Client: The target is a PAS domain-containing protein from Anaplasmataceae: MSEYVSERRAINILCSYWDQLRNGRNFPAKEEIDPADIMEIWPYCFMLQVKVADDGRKYECVYAGEESVRLYKSDLRYYSESENIVIFFPQIVEGLFDYLESVVDNQRPLIEESEKTTADGSDIKIRQCLLPLGQDNVVDHIIGVVGGRIY

The starting minibinder is: MPSEIRVELPEEMRRRIESSRGYALELVPKVEGGRYRVYVKALFADGRAVPLSSRELAELESFSDFMNVILEAVKIARHAARR

A model of the two together, with the target as the first chain:
Amino acid sequence: MSEYVSERRAINILCSYWDQLRNGRNFPAKEEIDPADIMEIWPYCFMLQVKVADDGRKYECVYAGEESVRLYKSDLRYYSESENIVIFFPQIVEGLFDYLESVVDNQRPLIEESEKTTADGSDIKIRQCLLPLGQDNVVDHIIGVVGGRIY
Amino acid sequence: MPSEIRVELPEEMRRRIESSRGYALELVPKVEGGRYRVYVKALFADGRAVPLSSRELAELESFSDFMNVILEAVKIARHAARR
């Protein structure tokens, strides 16, 4: 059997782990997350720190699993290798901001499936699970997994 | 002080930009003083090119550095872009 882990299984594992850790609270603290407890799916996860700036919220990536980053780089195109100029089409990342704001504002998990068509006509099915972390009813981190399939 | 310029875009790139949220990000890494610095512009389908930011990185291929460059650029571009 391949060691491949599907996005649906990773979402179920992460959400169950998060729900167990919070133990009735709105969300667990970031420090309660132990990668060893979810080692099978950890490469599919990412973690963002929520920071408050003068013009609103900022999100800083403090961990990104290799598999999660592969999805975000799928829209990257080299324009000129000799000049090392890269063009990135932010279709998936741009949508992520709306979901991140929702998780922080509502202090609740978000699980969302959607479908998008790229400029070259390919369809991508996107599945996202985003879970708040924090203390004293203040969300200070978000842990999640995002996956996509090209049809 | 420049804030915006216009560039001619290949038609294929213009179409791709129109279908992908109305803008693309141009990233140009340069080595300055032994460190990488990435210059980021927003490119719009009408040919506008708007400087957004630059950020010093240890390595452009670092997963976290890449994500942080993109997250910062998208935040700024969302404010500058009409959606």
């Amino acid at each position: 059997m391949s060691e491949y882990v599907s996005e649906r299984r990773a979402i179920n594992i992460l959400c169950s782990y998060w729900d167990q850790l919070r133990n009735g609270r709105n969300f667990p603290a970031k420090e309660e997350i132990d990668p060893a407890d979810i080692m099978e799916i950890w490469p599919y996860c990412f973690m963002l720190q929520v920071k408050v700036a003068d013009d609103g919220r900022k999100y800083e990536c403090v961990y990104a699993g290799e598999e999660s980053v592969r999805l975000y780089k799928s829209d990257l195109r080299y324009y000129s290798e000799s000049e090392n100029i890269v063009i990135f089409f932010p279709q998936i990342v741009e949508g992520l901001f709306d979901y991140l704001e929702s998780v922080v504002d509502n202090q609740r998990p978000l699980i969302e499936e959607s479908e998008k068509t790229t400029a070259d006509g390919s369809d991508i099915k996107i599945r996202q699970c985003l879970l708040p972390l924090g203390q004293d009813n203040v969300v200070d981190h978000i842990i999640g997994v995002v996956g996509g399939r090209i049809y | 002080m420049p804030s915006e310029i216009r560039v001619e875009l290949p038609e294929e790139m213009r179409r791709r930009i129109e279908s992908s949220r109305g803008y693309a990000l141009e990233l140009v890494p340069k080595v300055e003083g032994g460190r990488y610095r990435v210059y980021v512009k927003a490119l719009f389908a009408d040919g506008r090119a708007v400087p957004l930011s630059s950020r010093e990185l240890a390595e452009l291929e670092s997963f976290s550095d890449f994500m942080n460059v993109i997250l910062e650029a998208v935040k700024i571009a969302r404010h500058a872009a009409r959606r």

Where do they meet?

Consultant: The binder's first strand pairs with the target strand around Val86 and Phe88. Its first helix lies by target Phe89, and its second crosses target Cys61, Val69, Tyr72, Val93 and Phe97, reaching the acidic Asp55, Glu94 and Asp98. Every structure and binding verdict here is computed, not measured.

Client: The first mutant has valine in place of binder Arg16, which touches target Phe89 near the like-charged Arg77, and methionine in place of binder Leu71, which touches target Phe97. Does that mature affinity?

Consultant: No, predicted affinity stays flat, so the start remains the running best. Val16 keeps target Phe89, and Met71 adds target Leu48 and Tyr59. The extra contacts bring no net benefit.

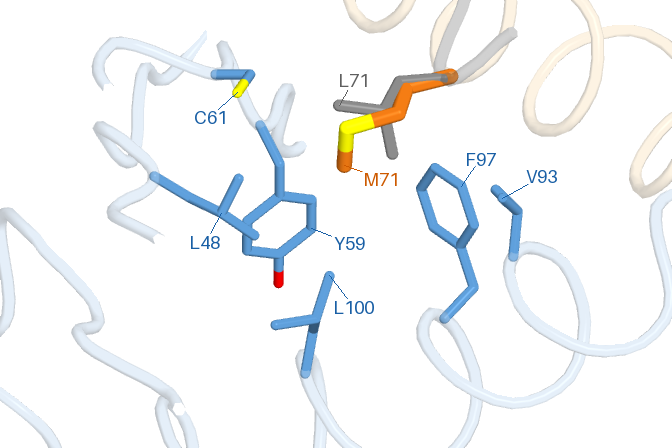
Methionine in place of binder Leu71, old side chain gray and new orange, with target residues including Leu48, Tyr59 and Phe97 in blue. Each close-up shows one of several predicted models, with close polar atoms joined by dashes; the text counts only contacts that most of the models share.

Client: Binder Val28 rests on target Ile85, and binder Met67 on target Cys61 and Tyr72. Does alanine in place of Val28, with arginine in place of Met67, help or hurt?

Consultant: It hurts in the prediction, leaving no reliable pose. Burying a charge at position 67 may be costly, though the smaller alanine could also lose packing.

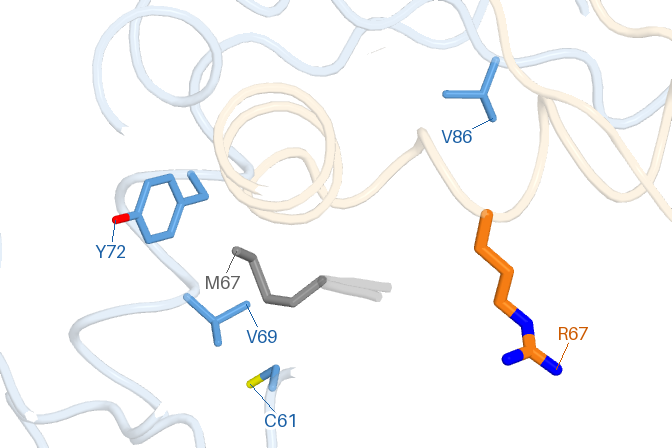
Arginine in place of binder Met67, overlaid on the earlier pose beside target Cys61 and Tyr72.

Client: Does phenylalanine in place of binder Pro29, which touches target Asn84, tighten or loosen the modelled complex?

Consultant: It tightens the modelled complex and becomes the running best. Phe29 makes a backbone hydrogen bond with target Asn84. Proline lacks an amide hydrogen, so replacing it may extend the strand pairing.

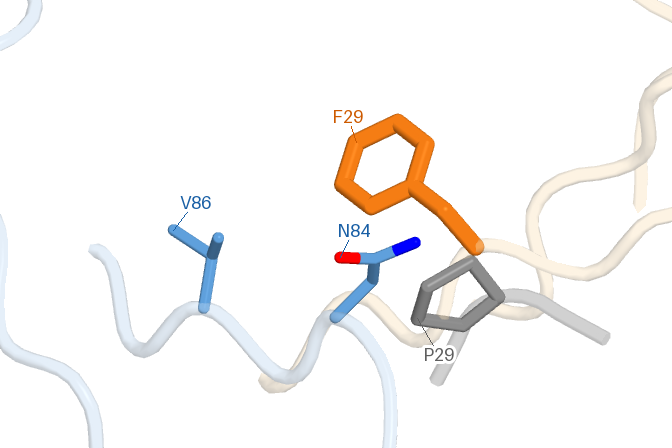
Phenylalanine in place of binder Pro29, beside target Asn84 and Val86.

Client: Binder Ile17 grazes target Phe89, and binder Phe66 lies against target Val69 and Lys73. With valine in place of Ile17 and glutamine in place of Phe66, is binding stronger or weaker?

Consultant: Much weaker than the running best, by prediction, with no dependable placement. Trading an interface ring for a polar amide is a plausible cause, but neither mutation is isolated.

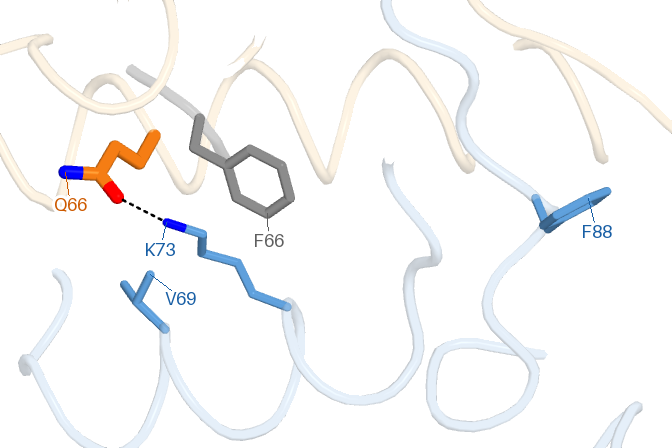
Glutamine in place of binder Phe66, beside target Val69, Lys73 and Phe88.

Client: Binder Arg16 now touches target Phe89 and Ala119, while binder Leu27 pairs backbones with target Val86. Would glycine in place of Arg16 and valine in place of Leu27 mature affinity?

Consultant: No, they erode predicted affinity, and the pose becomes uncertain. Glycine may destabilize the first helix, or the shorter valine may fit less well along the strand.

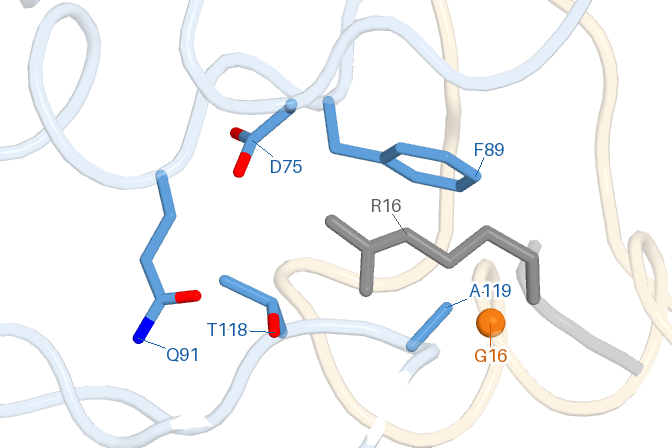
Glycine in place of binder Arg16, beside target Phe89 and Ala119.

Client: Binder Phe63 touches target Ala64, Glu66 and Val69, and binder Asn68 hydrogen-bonds to the backbone of target Cys61. Do tyrosine in place of Phe63 and tryptophan in place of Asn68 help or hurt?

Consultant: They hurt predicted binding badly, and no clear pose emerges. Tryptophan may crowd the site and forfeit the hydrogen bond, while tyrosine's hydroxyl may suit the patch poorly.

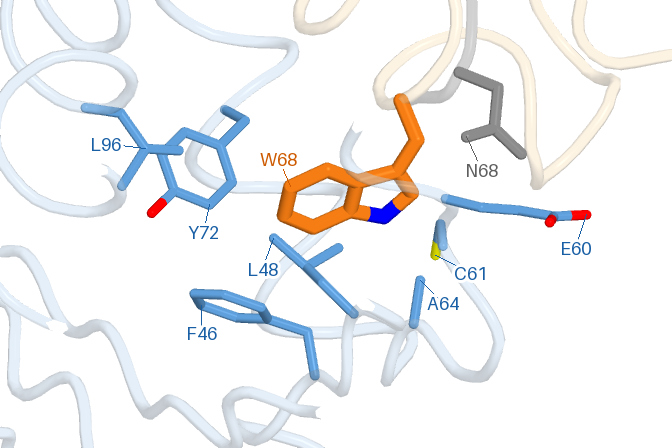
Tryptophan in place of binder Asn68, beside target Glu60, Cys61 and Tyr72.

Client: Binder Leu9 has no lasting target contact, while binder Arg78 holds target Glu94 by a salt bridge and a hydrogen bond to its backbone. Do phenylalanine in place of Leu9 and asparagine in place of Arg78 tighten or loosen things?

Consultant: They greatly loosen the modelled complex, leaving its geometry unresolved. Asparagine is neutral and probably too short to replace arginine, though Phe9 could also disturb the binder's fold.

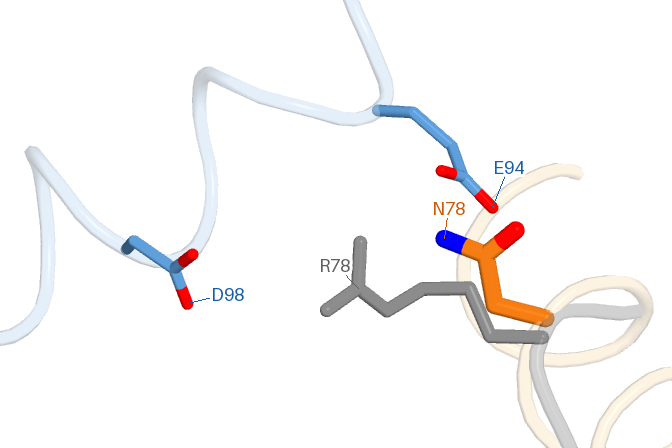
Asparagine in place of binder Arg78, overlaid on the earlier pose beside target Glu94 and Asp98.

Client: Binder Leu25 packs and pairs backbones with target Phe88. Is a mutant with tyrosine in place of Leu25 and lysine in place of that same Arg78 stronger or weaker?

Consultant: Far weaker in the model, with no trustworthy pose. Keeping the positive charge is not enough in this pair. Tyrosine may be too bulky, or lysine may miss arginine's hydrogen bonding.

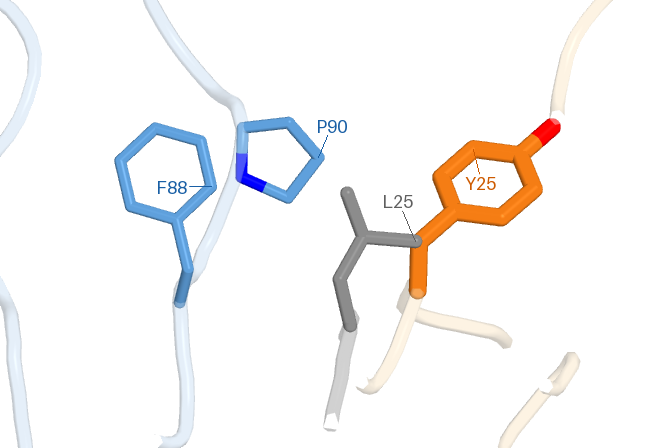
Tyrosine in place of binder Leu25, overlaid on the earlier pose beside target Phe88 and Pro90.

Client: Binder Glu26 lies on target Ile85 and Ile87, and binder Ser64 hydrogen-bonds to the backbone of target Ala64. Would leucine in place of Glu26 and isoleucine in place of Ser64 mature affinity?

Consultant: Yes, predicted affinity rises greatly, and both join Phe29 in the running best. Leu26 covers the same isoleucines, and Ile64 meets target Cys61 and Tyr63. Binder Phe66 shifts to target Leu76, and binder Phe63 trades target Glu66 for Lys73. Both mutations put nonpolar side chains on nonpolar surfaces, a likely reason for the gain, though their shares are unknown.

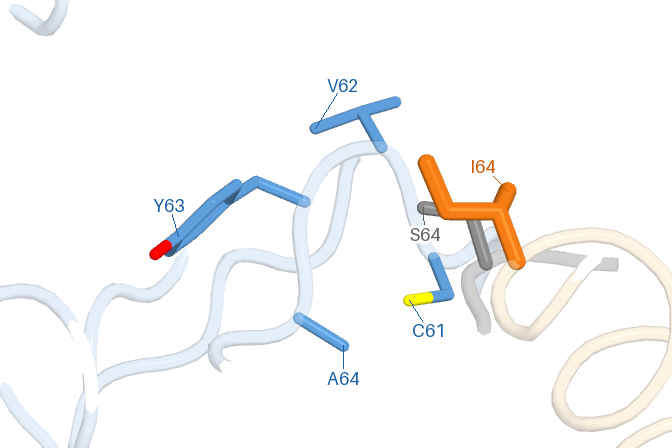
Isoleucine in place of binder Ser64, beside target Cys61, Tyr63 and Ala64.

Client: Binder Met67 still touches target Cys61 and Tyr72, and binder Val74 sits among target Val93, Glu94 and Phe97. Do glutamate in place of Met67 and methionine in place of Val74 help or hurt?

Consultant: They hurt severely in the prediction, which finds no settled pose. As with arginine, charge at position 67 is suspect, but methionine may also overfill valine's space.

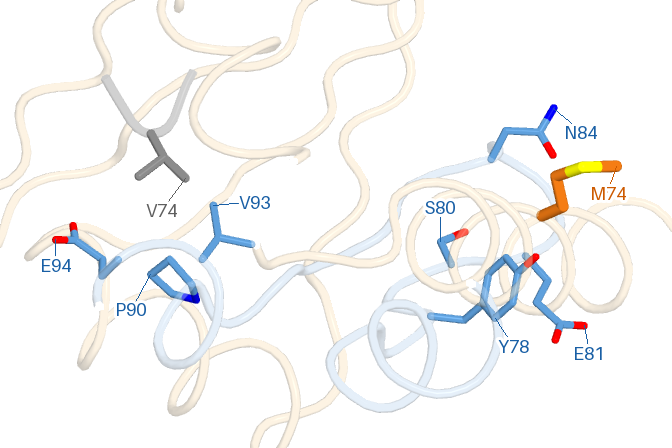
Methionine in place of binder Val74, overlaid on the earlier pose beside target Val93 and Glu94.

Client: Binder Phe63 now contacts target Ala64, Val69, Tyr72 and Lys73. Does serine in place of Phe63 tighten or loosen the complex?

Consultant: It loosens the modelled complex sharply. The binder sits differently, and Ser63 makes no consistent contact. This lone mutation suggests that the ring anchors the second helix.

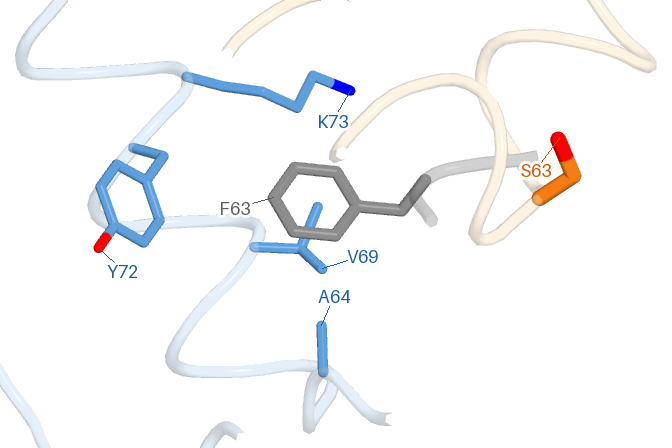
Serine in place of binder Phe63, beside target Ala64, Val69, Tyr72 and Lys73.

Client: On that same patch, is asparagine in place of Phe63 stronger or weaker than the running best?

Consultant: Predicted to be much weaker, without a credible pose. Although larger than serine, asparagine is polar and probably cannot replace the ring's packing.

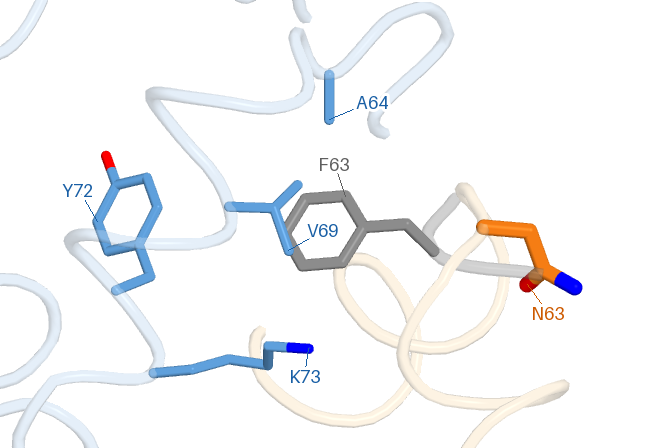
Asparagine in place of binder Phe63, beside target Ala64, Val69, Tyr72 and Lys73.

Client: Would alanine in place of binder Ile17, which skims target Phe89, and isoleucine in place of binder Leu26, which covers target Ile85 and Ile87, mature affinity?

Consultant: No, computed affinity falls steeply, and there is no reliable pose to explain why. Both mutants that shorten Ile17 fare badly, so it might support the binder's fold, but isoleucine's different branching at position 26 could matter too.

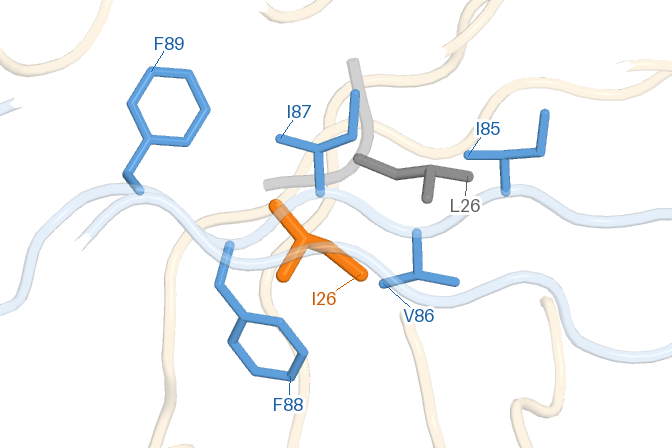
Isoleucine in place of binder Leu26, beside target Ile85 and Ile87.

Client: Binder Arg21, in a loop, touches target Glu94, while binder Phe29 pairs with target Asn84 and touches Val86. Do glycine in place of Arg21 and proline in place of Phe29 help or hurt?

Consultant: They help predicted binding, and both enter the running best. Gly21 has no stable contact, and Pro29 rests on target Asn84 and Ile85. Binder Leu25 and Leu27 gain packing against target Pro90 and Val86 respectively, while binder Arg78 loses its salt bridge to target Glu94. Since proline ranks below phenylalanine in the earlier comparison, glycine may be letting the loop and strand settle, but no mutant isolates it.

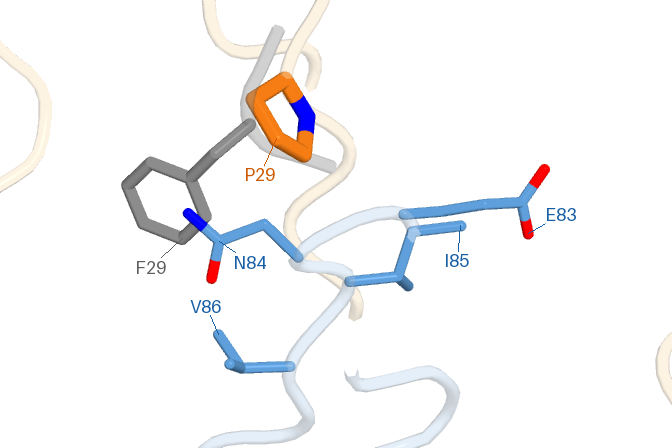
Proline in place of binder Phe29, beside target Asn84, Ile85 and Val86.

Client: Binder Lys75 forms a salt bridge with target Asp55 and also contacts target Arg57 and Phe97. Does glutamate in place of Lys75, with asparagine in place of Phe63 on its usual patch, tighten or loosen the complex?

Consultant: It loosens the computed complex greatly, leaving no definite pose. Glutamate could repel target Asp55, but Asn63 is already very damaging alone, so the cost of the charge reversal is unknown.

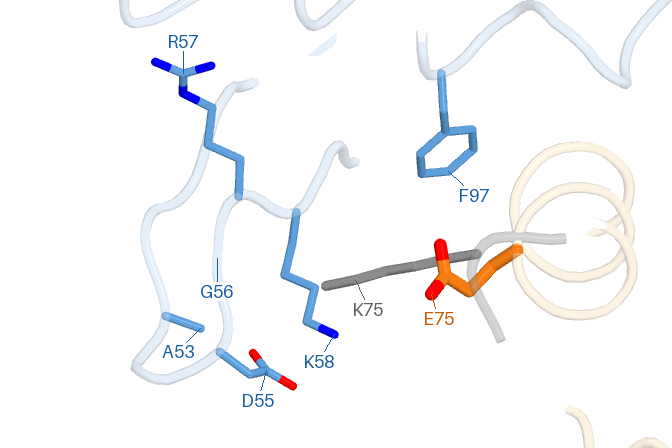
Glutamate in place of binder Lys75, beside target Asp55, Arg57 and Phe97.

Client: Binder Ser54 has no regular target contact, and binder Phe63 keeps its patch around target Val69. With glutamate in place of each, is the mutant stronger or weaker?

Consultant: Far weaker, as modelled. Glu54 still makes no steady contact. Glu63 touches target Val69 and forms a salt bridge with Lys73, but loses target Ala64 and Tyr72. The ion pair apparently cannot repay the lost packing.

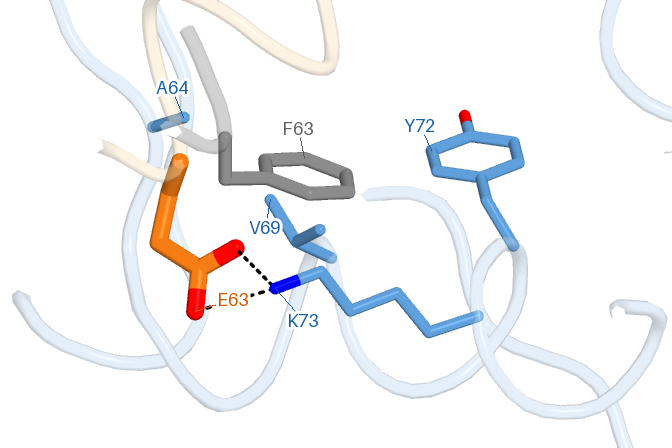
Glutamate in place of binder Phe63, beside target Val69, Tyr72 and Lys73.

Client: Would tryptophan in place of binder Phe63, against target Ala64, Val69, Tyr72 and Lys73, mature affinity?

Consultant: No, it erodes predicted affinity heavily. Trp63 reaches target Leu76 but loses Ala64, and binder Leu25, Leu27 and Pro29 each lose some packing. The larger ring may nudge the binder out of its close fit.

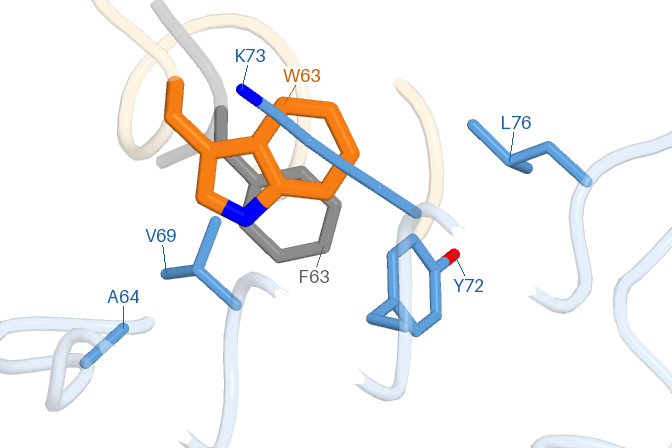
Tryptophan in place of binder Phe63, beside target Ala64, Val69, Tyr72, Lys73 and Leu76.

Client: Which design ranks best overall?

Consultant: The one with glycine in place of Arg21, leucine in place of Glu26 and isoleucine in place of Ser64, with Pro29 as in the start. It is predicted to bind far better than the start, with a confidently modelled interface: MPSEIRVELPEEMRRRIESSGGYALLLVPKVEGGRYRVYVKALFADGRAVPLSSRELAELESFIDFMNVILEAVKIARHAARR

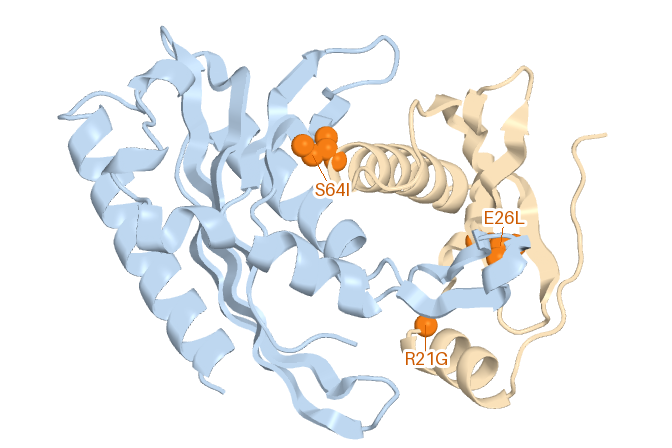
The final complex, target pale blue and binder pale orange, with side chains that differ from the start as orange spheres.

Client: What does this target want from a binder?

Consultant: The predictions favor a paired strand beside a largely hydrophobic helix. Binder Leu25 and Leu27 bond to the backbone of target Phe88 and Val86. Leucine at binder position 26 and isoleucine at 64 are favored together, as are glycine at 21 and proline at 29. The clearest preference is phenylalanine at 63, where small, polar and larger aromatic replacements all fare much worse.

The remaining advice is less certain because it comes from paired mutations. The predictions favor keeping binder Ile17, Phe66, Met67 and Val74 as nonpolar residues of their present size, Asn68 for the backbone of target Cys61, and binder Lys75 and Arg78 facing the target's acidic rim. They argue against charges on the hydrophobic patches and extra bulk where the fit is already close.